Redesigning a nanobody against a bacterial N-acetyltransferase

The target, a bacterial N-acetyltransferase: MNTTLHPIQEDDREPLISIFNHYIENSMAAYLEQPLPLAYFDVLMKLCEGYPAYVAKDEAGSVAGFGILRPFHPAPAFSATAEITYFLHPQATGAGIGKLLLERLVEEGRSRGLKTILASISSANEGSIRFHLKNGFTECGRFLRIGTKQGRSFDVVYCQRFL

The starting nanobody: EVQLVESGGGLVQAGGSLRLSCAASGSIGKIDIGGWYRQAPGKQRVVVASINFEDKIDYSNSVKGRFTISRDNAKNTVYLQMNSLKPEDTAVYYCWLIYGLDFEYWGQGTQVTVSS

Predicted starting complex, target first:
Amino acid sequence: MNTTLHPIQEDDREPLISIFNHYIENSMAAYLEQPLPLAYFDVLMKLCEGYPAYVAKDEAGSVAGFGILRPFHPAPAFSATAEITYFLHPQATGAGIGKLLLERLVEEGRSRGLKTILASISSANEGSIRFHLKNGFTECGRFLRIGTKQGRSFDVVYCQRFL
Amino acid sequence: EVQLVESGGGLVQAGGSLRLSCAASGSIGKIDIGGWYRQAPGKQRVVVASINFEDKIDYSNSVKGRFTISRDNAKNTVYLQMNSLKPEDTAVYYCWLIYGLDFEYWGQGTQVTVSS
Repeated sequence: MNTTLHPIQEDDREPLISIFNHYIENSMAAYLEQPLPLAYFDVLMKLCEGYPAYVAKDEAGSVAGFGILRPFHPAPAFSATAEITYFLHPQATGAGIGKLLLERLVEEGRSRGLKTILASISSANEGSIRFHLKNGFTECGRFLRIGTKQGRSFDVVYCQRFL
Repeated sequence: EVQLVESGGGLVQAGGSLRLSCAASGSIGKIDIGGWYRQAPGKQRVVVASINFEDKIDYSNSVKGRFTISRDNAKNTVYLQMNSLKPEDTAVYYCWLIYGLDFEYWGQGTQVTVSS
């Protein structure tokens, strides 16, 4: 199975938002509780403007996942620090696509002068924490019970990778 | 801090019209996307209409052609014109806004009741 990575384009709007909404509705991996309208795609593109943003596509051309870097904070003091967000189509997990997206985002981030990437991860998402630790991140902070989704509290775990 | 002030709900007969308004108060940047969700009795909250900073608009299929969303950037206000109302439009309508690219806000909801 060959997965290809492409910059996010307009045609990715529907499948990208569909993937995001899957995790919003069915998991603790996304913090939002309500599904997003398709017009949110433009907000997401504005958020990551000037930063790497990619879709993974299978050999049939279907979107298997997406990943973005975005500013950690708008103040110029933090301009070399980005946050990473990625989600995979549920049927595409476990096939190494997350690693492909991550390494492409790291490569592009480095070439654009970024020095640090942060991942903000719900404590309920142990698989994502292990994934990041296995792929060059270290846990740099944990904020205890600062989140709530569907009446359940969770910690926010920060993992960090220097570029 | 930012509060969303909803107005325009109420009771109306089928075929009638209502106009919902949602104004953000307090310290606020530009609204990046705003919209309306509704929750009918016994059902999940679902999106009805949204409008973003580029005036890209989404409607649910159940309201397309009857509802019109618009915005007034100067007032940080989003409107929902609801025409040809049906009993199945009965719900609590929630205003939803994102500003500053990552600050999400919800109104407390306004009841819309459409009688036969």

The site centered on a target loop, Y31 to P37, and the helix following it, L38 to L47. The binder's framework residues Y37, R45 and W106 (numbered sequentially along the chain) met the loop, together with W96 of CDR3, while all three CDRs reached the helix. Every structure and binding effect described here was computed, and none was measured. Each candidate was made from the incumbent, the best design up to that point, and judged against it.

The first candidate carried F53→W and D58→E in CDR2, and its predicted grip on the target loosened sharply. W53 lay against target D42, V43 and K46, as the phenylalanine had. The longer E58 kept a hydrogen bond to the backbone of target A39 but lost the one to L38, while binder S50 and N52 lost target P37 and A39, respectively. Enlarging both residues may have unsettled CDR2.

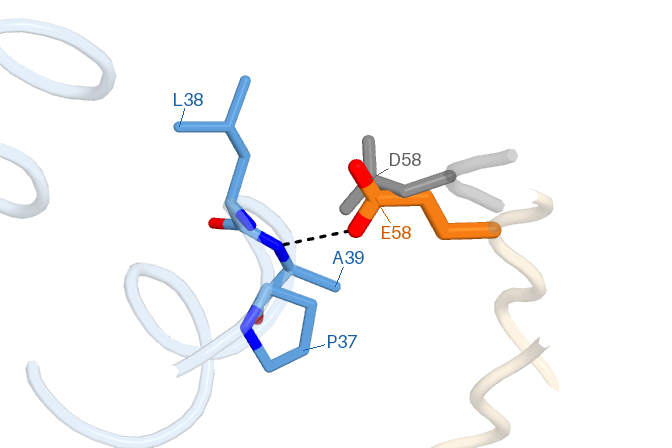
Binder D58→E beside target P37, L38 and A39, with the old side chain gray, the new one orange and the target residues blue. Only one of the repeated predictions is pictured each time, with dashes for its possible hydrogen bonds; some don't hold up in repeat predictions, and the text doesn't count them.

For I33→L in CDR1 with D58→E, the bottom line was poorer predicted binding. Binder I33 had rested on target A39, Y40 and V43; leucine, which branches farther from the backbone, traded V43 for P37. E58 preserved the backbone hydrogen bonds, but binder N52 lost target A39. New contacts from CDR3 to target Y40 and L32 apparently did not compensate.

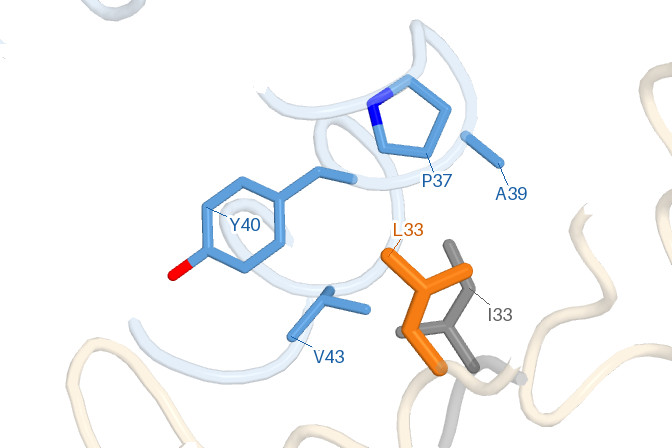
Binder I33→L among target P37, A39, Y40 and V43.

The computed effect of I33→V with L101→N in CDR3 was a large reduction in binding. No reliable pose emerged, so only the old contacts offered a clue. Binder L101 had leaned on target K46 and L47, and making it polar while shortening I33 probably removed useful hydrophobic surface.

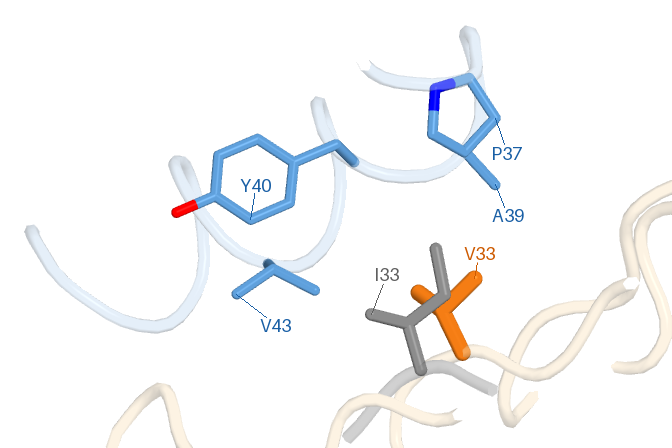
Binder I33→V with target P37, A39, Y40 and V43.

Calculations indicated that D32→E with I33→L disfavored complex formation. Binder E32 preserved the salt bridge to target K46, and L33 added target P37 to the isoleucine's contacts. The cost may have lain in CDR2, where N52 and D58 lost hydrogen bonds to the backbone of target A39 and L38, respectively.

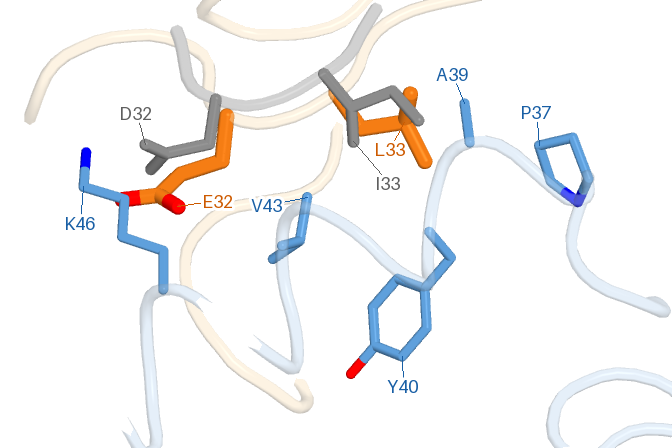
Binder I33→L and D32→E facing target P37, A39, Y40, V43 and K46.

With I57→T, D58→E and I98→L, the binder's predicted hold was stronger, and this candidate became the incumbent. Position 57 had no lasting target contact before or after, L98 stayed on target Y40, and E58 touched target L38 while bonding only to the backbone of A39. Elsewhere, binder I33 and V47 gained target P37, and the backbone of binder L101 formed a hydrogen bond to target Y40. Binder N52 lost target A39, but binder E54 no longer sat near the like charge of target D42. A subtle reseating may have helped, though no single replacement could be credited.

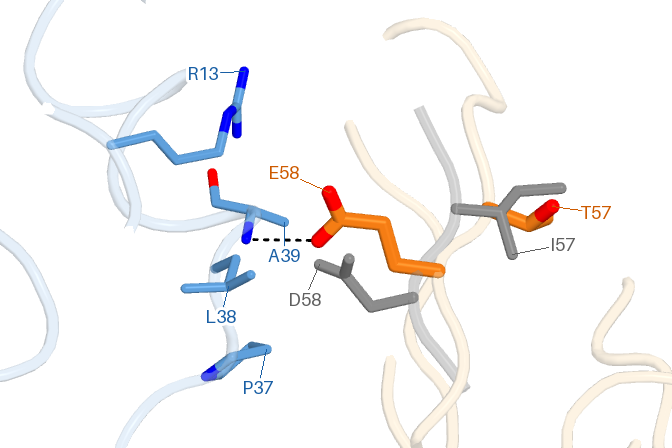
Binder D58→E and I57→T near target R13, P37, L38 and A39.

The next candidate combined I33→T, F53→L and D102→N, and its modelled grip loosened greatly, leaving no dependable pose. Binder I33 had covered a largely nonpolar patch of target P37, A39, Y40 and V43, where a threonine hydroxyl could be costly to bury. Leucine also offered the helix less surface than F53, whereas D102 had only grazed target Y31 and L32.

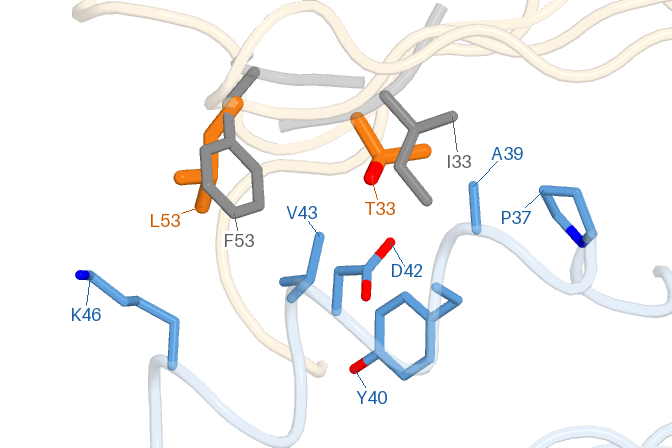
Binder I33→T and F53→L along target A39, Y40, D42, V43 and K46.

The verdict on I33→V, N52→F and L98→Y was much poorer predicted binding. Binder N52 had hydrogen-bonded to target D42, and L98 had rested on target Y40. Two new rings might have crowded the helix, but the candidate's placement was too uncertain to tell.

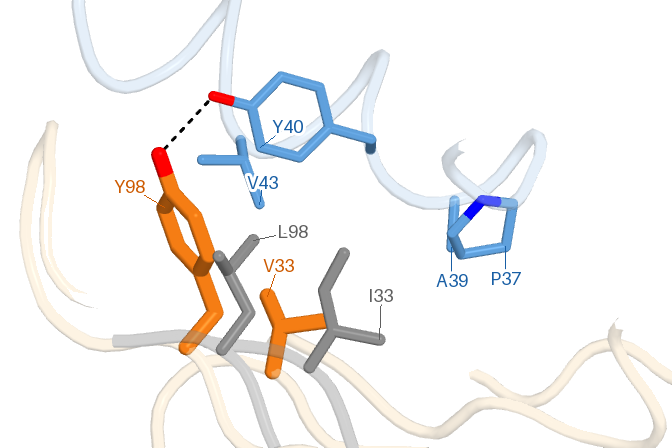
Binder I33→V and L98→Y beside target P37, A39, Y40 and V43.

Judged against the incumbent, K56→Y, E58→Y and G100→N greatly reduced predicted binding, and no trustworthy pose was found. Removing binder K56 should have relieved repulsion from target R13. Any benefit was perhaps outweighed by losing the E58 carboxylate, which had bonded to the backbone of target A39, or the flexibility of glycine in CDR3.

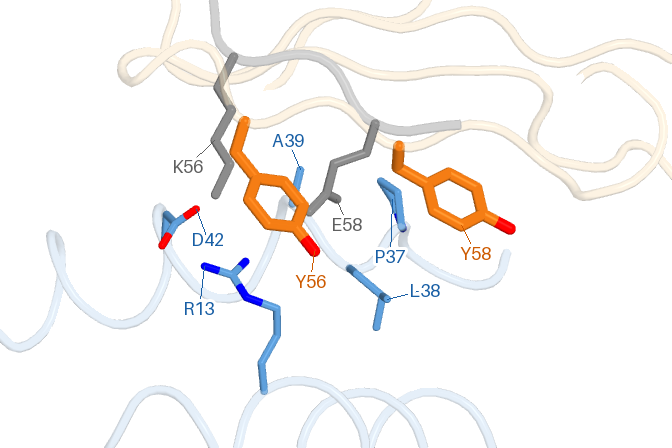
Binder K56→Y and E58→Y near target R13, L38, A39 and D42.

In the calculations, I33→F, F53→L and L101→V strongly disfavored the complex, whose geometry remained unresolved. Binder L101 had reached target Y40, L44, L47 and R70, a span that valine may have been too short to cover. All three replacements were hydrophobic, suggesting that size and shape mattered as well as greasiness.

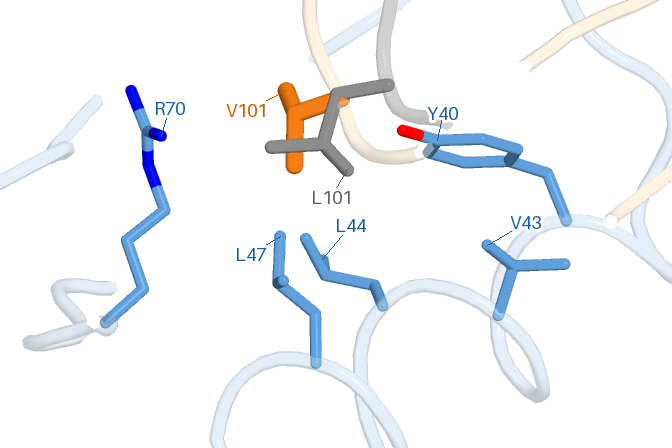
Binder L101→V with target Y40, L44, L47 and R70.

In the candidate bearing L98→I, L101→M and E104→Y, the expected hold was far weaker. All three CDR3 positions had touched the target: 98 at Y40, 101 around L44 and L47, and 104 at L32. Without a credible new pose, the contacts could not explain the loss.

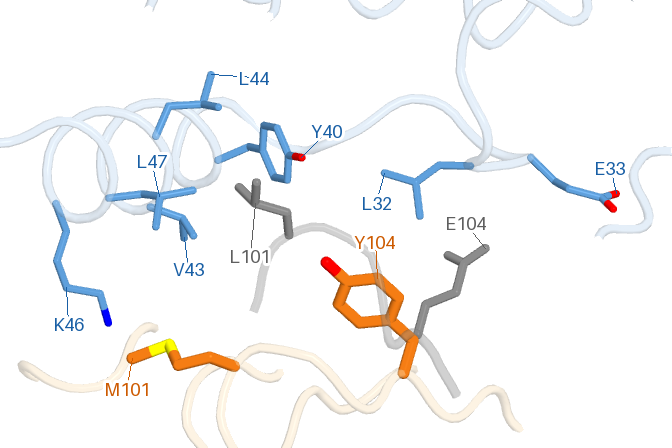
Binder L101→M and E104→Y, laid onto the earlier design's pose, with target L32, E33, Y40, L44 and L47.

With N52→L and L101→F, the predicted grip tightened, and both replacements were carried forward. Binder L52 exchanged a hydrogen bond to target D42 for packing against A39 and D42. F101 kept the backbone hydrogen bond to target Y40 and the contacts with L44, L47 and R70; it no longer packed against Y40 but reached F20 and T85. The ring plausibly filled this pocket better, although the pair was not separated here. The gain came despite binder I33 losing target P37 and Y40, and binder F53 losing target D42.

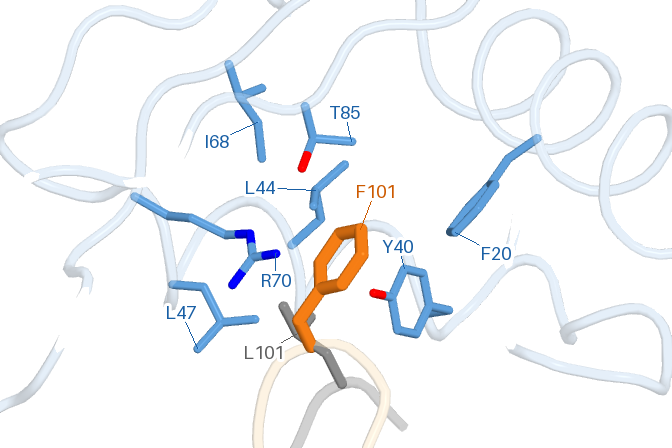
Binder L101→F among target F20, Y40, L44, L47, I68, R70 and T85.

For G29→S, D32→L and F53→W, the result was improved predicted binding, making this the incumbent. Binder L32 gave up the salt bridge to target K46 and lay against V43, K46 and L47. An exposed salt bridge is often worth little, and lysine's long carbon chain makes a reasonable partner for leucine. Binder W53 covered target D42, V43 and K46, where F53 had retained only K46; position 29 made no persistent contact either way. Broader coverage of the helix probably helped, but W53 had also appeared in the first candidate, predicted to be much weaker, so any benefit from it may have depended on its neighbors.

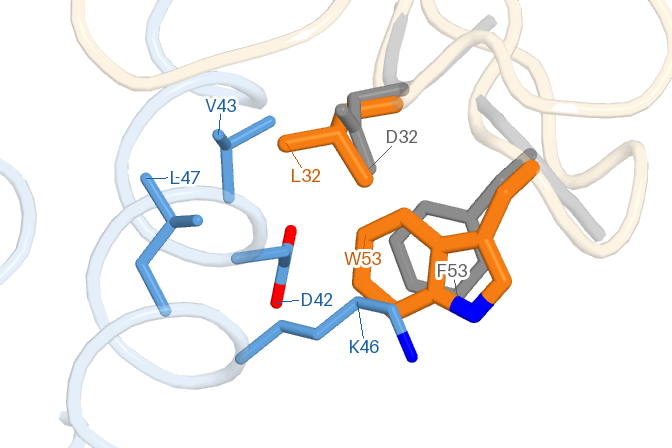
Binder D32→L and F53→W against target D42, V43, K46 and L47.

The modelled effect of I33→L with G34→M was a reduction in binding. Binder L33 touched target A39 and V43 just as isoleucine had, and position 34 still did not engage the target. Binder E58 lost its packing against target A39, and binder K56 came near the like charge of target R13. Fitting methionine where glycine had been may have disturbed the binder's seating.

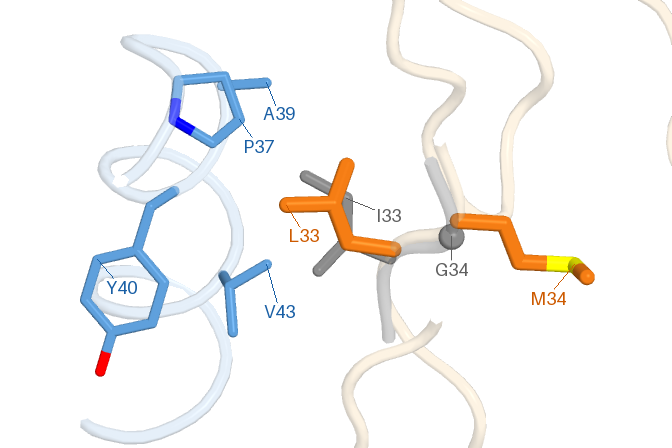
Binder I33→L and G34→M near target P37, A39, Y40 and V43.

Calculations indicated that I33→Y with F101→L strongly disfavored complex formation, and they gave no convincing pose. Returning to leucine presumably surrendered the ring's reach to target F20 and T85. Leucine had served in earlier incumbents, however, so a bulky tyrosine pressed against target A39 and V43 may have shared the blame.

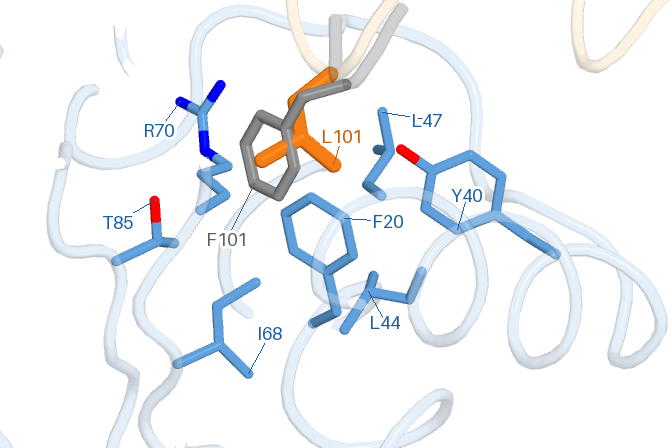
Binder F101→L among target F20, Y40, L44, L47, I68, R70 and T85.

With I33→L and E104→D, the predicted hold was about the same, so the incumbent stayed. Binder L33 added target P37 and Y40, and binder L98 added target V43. The shorter D104 still touched target L32 but lost the hydrogen bond to the backbone of target E33. Gains and losses may have cancelled.

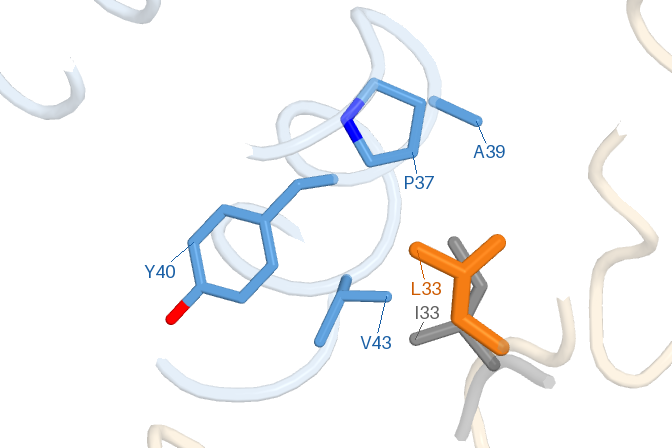
Binder I33→L beside target P37, A39, Y40 and V43.

The candidate carrying I33→M, F101→Q and D102→W had a far looser computed grip. Binder M33 added target P37 and Y40, and W102 extended from target L32 to F20 and Y31. Q101 hydrogen-bonded to target R70 and T85 but no longer reached F20. Meanwhile, binder L32 lost target K46 and L47, and binder W53 lost target D42. The new contacts apparently could not repay a polar amide in a largely hydrophobic pocket and thinner coverage of the helix.

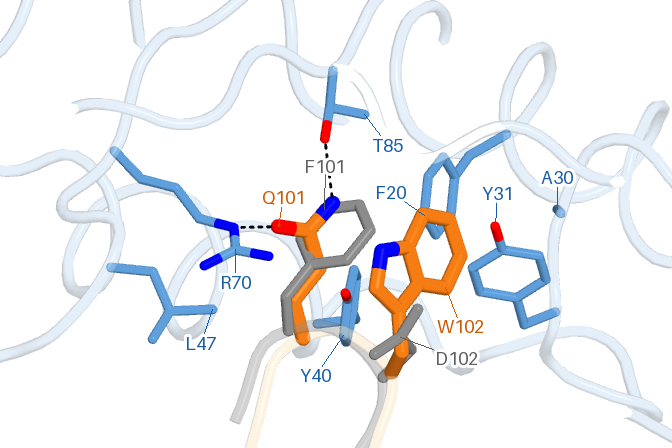
Binder F101→Q and D102→W with target F20, Y31, Y40, L47, R70 and T85.

For L98→F with F101→Y, the bottom line was much poorer predicted binding. Binder F98 kept target Y40 and added V43, but Y101 lost all the pocket contacts and lay against target P74 instead. Binder L52 and D102 also lost target A39 and L32, respectively. The pocket may have had no room for the hydroxyl, or the larger residue at 98 may have displaced CDR3.

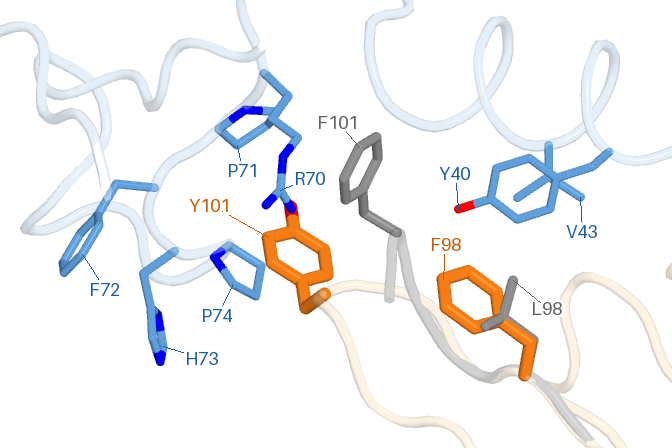
Binder F101→Y and L98→F, with the old binder laid onto the new pose, near target Y40, V43, R70 and P74.

Against the incumbent, the modelled effect of E58→D, F101→T and D102→N was a large reduction in binding. Binder T101 kept its backbone hydrogen bond to target Y40 but packed only against L47, probably leaving much of the pocket empty. D58 now merely brushed target L38 and A39, and N102 only grazed target L32 and Y40. Binder L32 and W53 again lost helix contacts, suggesting that the disturbance spread across the interface.

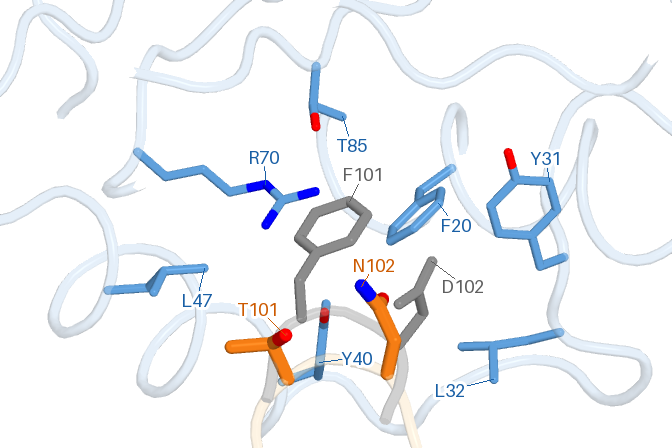
Binder F101→T and D102→N with target F20, Y31, L32, Y40, L47, R70 and T85.

The best design overall was the twelfth candidate, which carried G29→S, D32→L, N52→L, F53→W, I57→T, D58→E, I98→L and L101→F. It was predicted to bind far better than the starting nanobody, and its interface was modelled with confidence.

The final nanobody: EVQLVESGGGLVQAGGSLRLSCAASGSISKILIGGWYRQAPGKQRVVVASILWEDKTEYSNSVKGRFTISRDNAKNTVYLQMNSLKPEDTAVYYCWLLYGFDFEYWGQGTQVTVSS

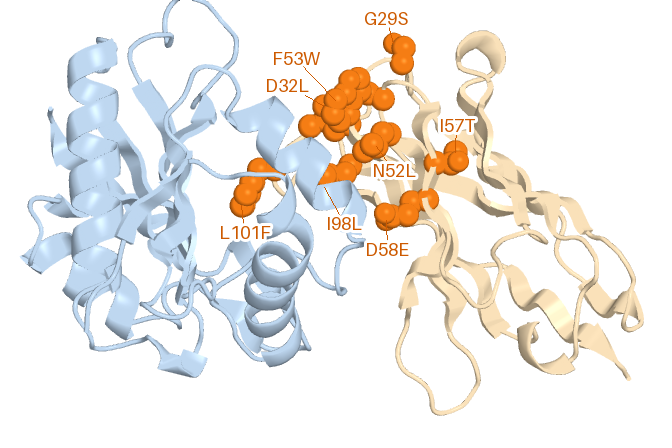
The whole final complex, with the target pale blue, the binder pale orange and the side chains that differ from the start as orange spheres.

The predictions favored a binder that covered the target helix with well-fitted hydrophobic side chains, although replacements always came in groups and each preference remained an inference. Binder position 101 did best as phenylalanine, seated among target F20, L44, L47, R70 and T85 with its backbone bonded to Y40. Leucines at binder positions 32, 52 and 98, with isoleucine at 33 and tryptophan at 53, covered target A39 to L47. Glutamates at binder positions 58 and 104 reached the target backbone at A39 and E33, while the unchanged binder Y37, R45, V47, S50, W96 and W106 held the loop.

The predictions argued against small or polar residues, or tyrosine, at 101, and against rings at 52, 58 or 98 and leucine at 53. They also favored leaving binder I33 alone: no candidate that replaced it improved, and even leucine at best broke even.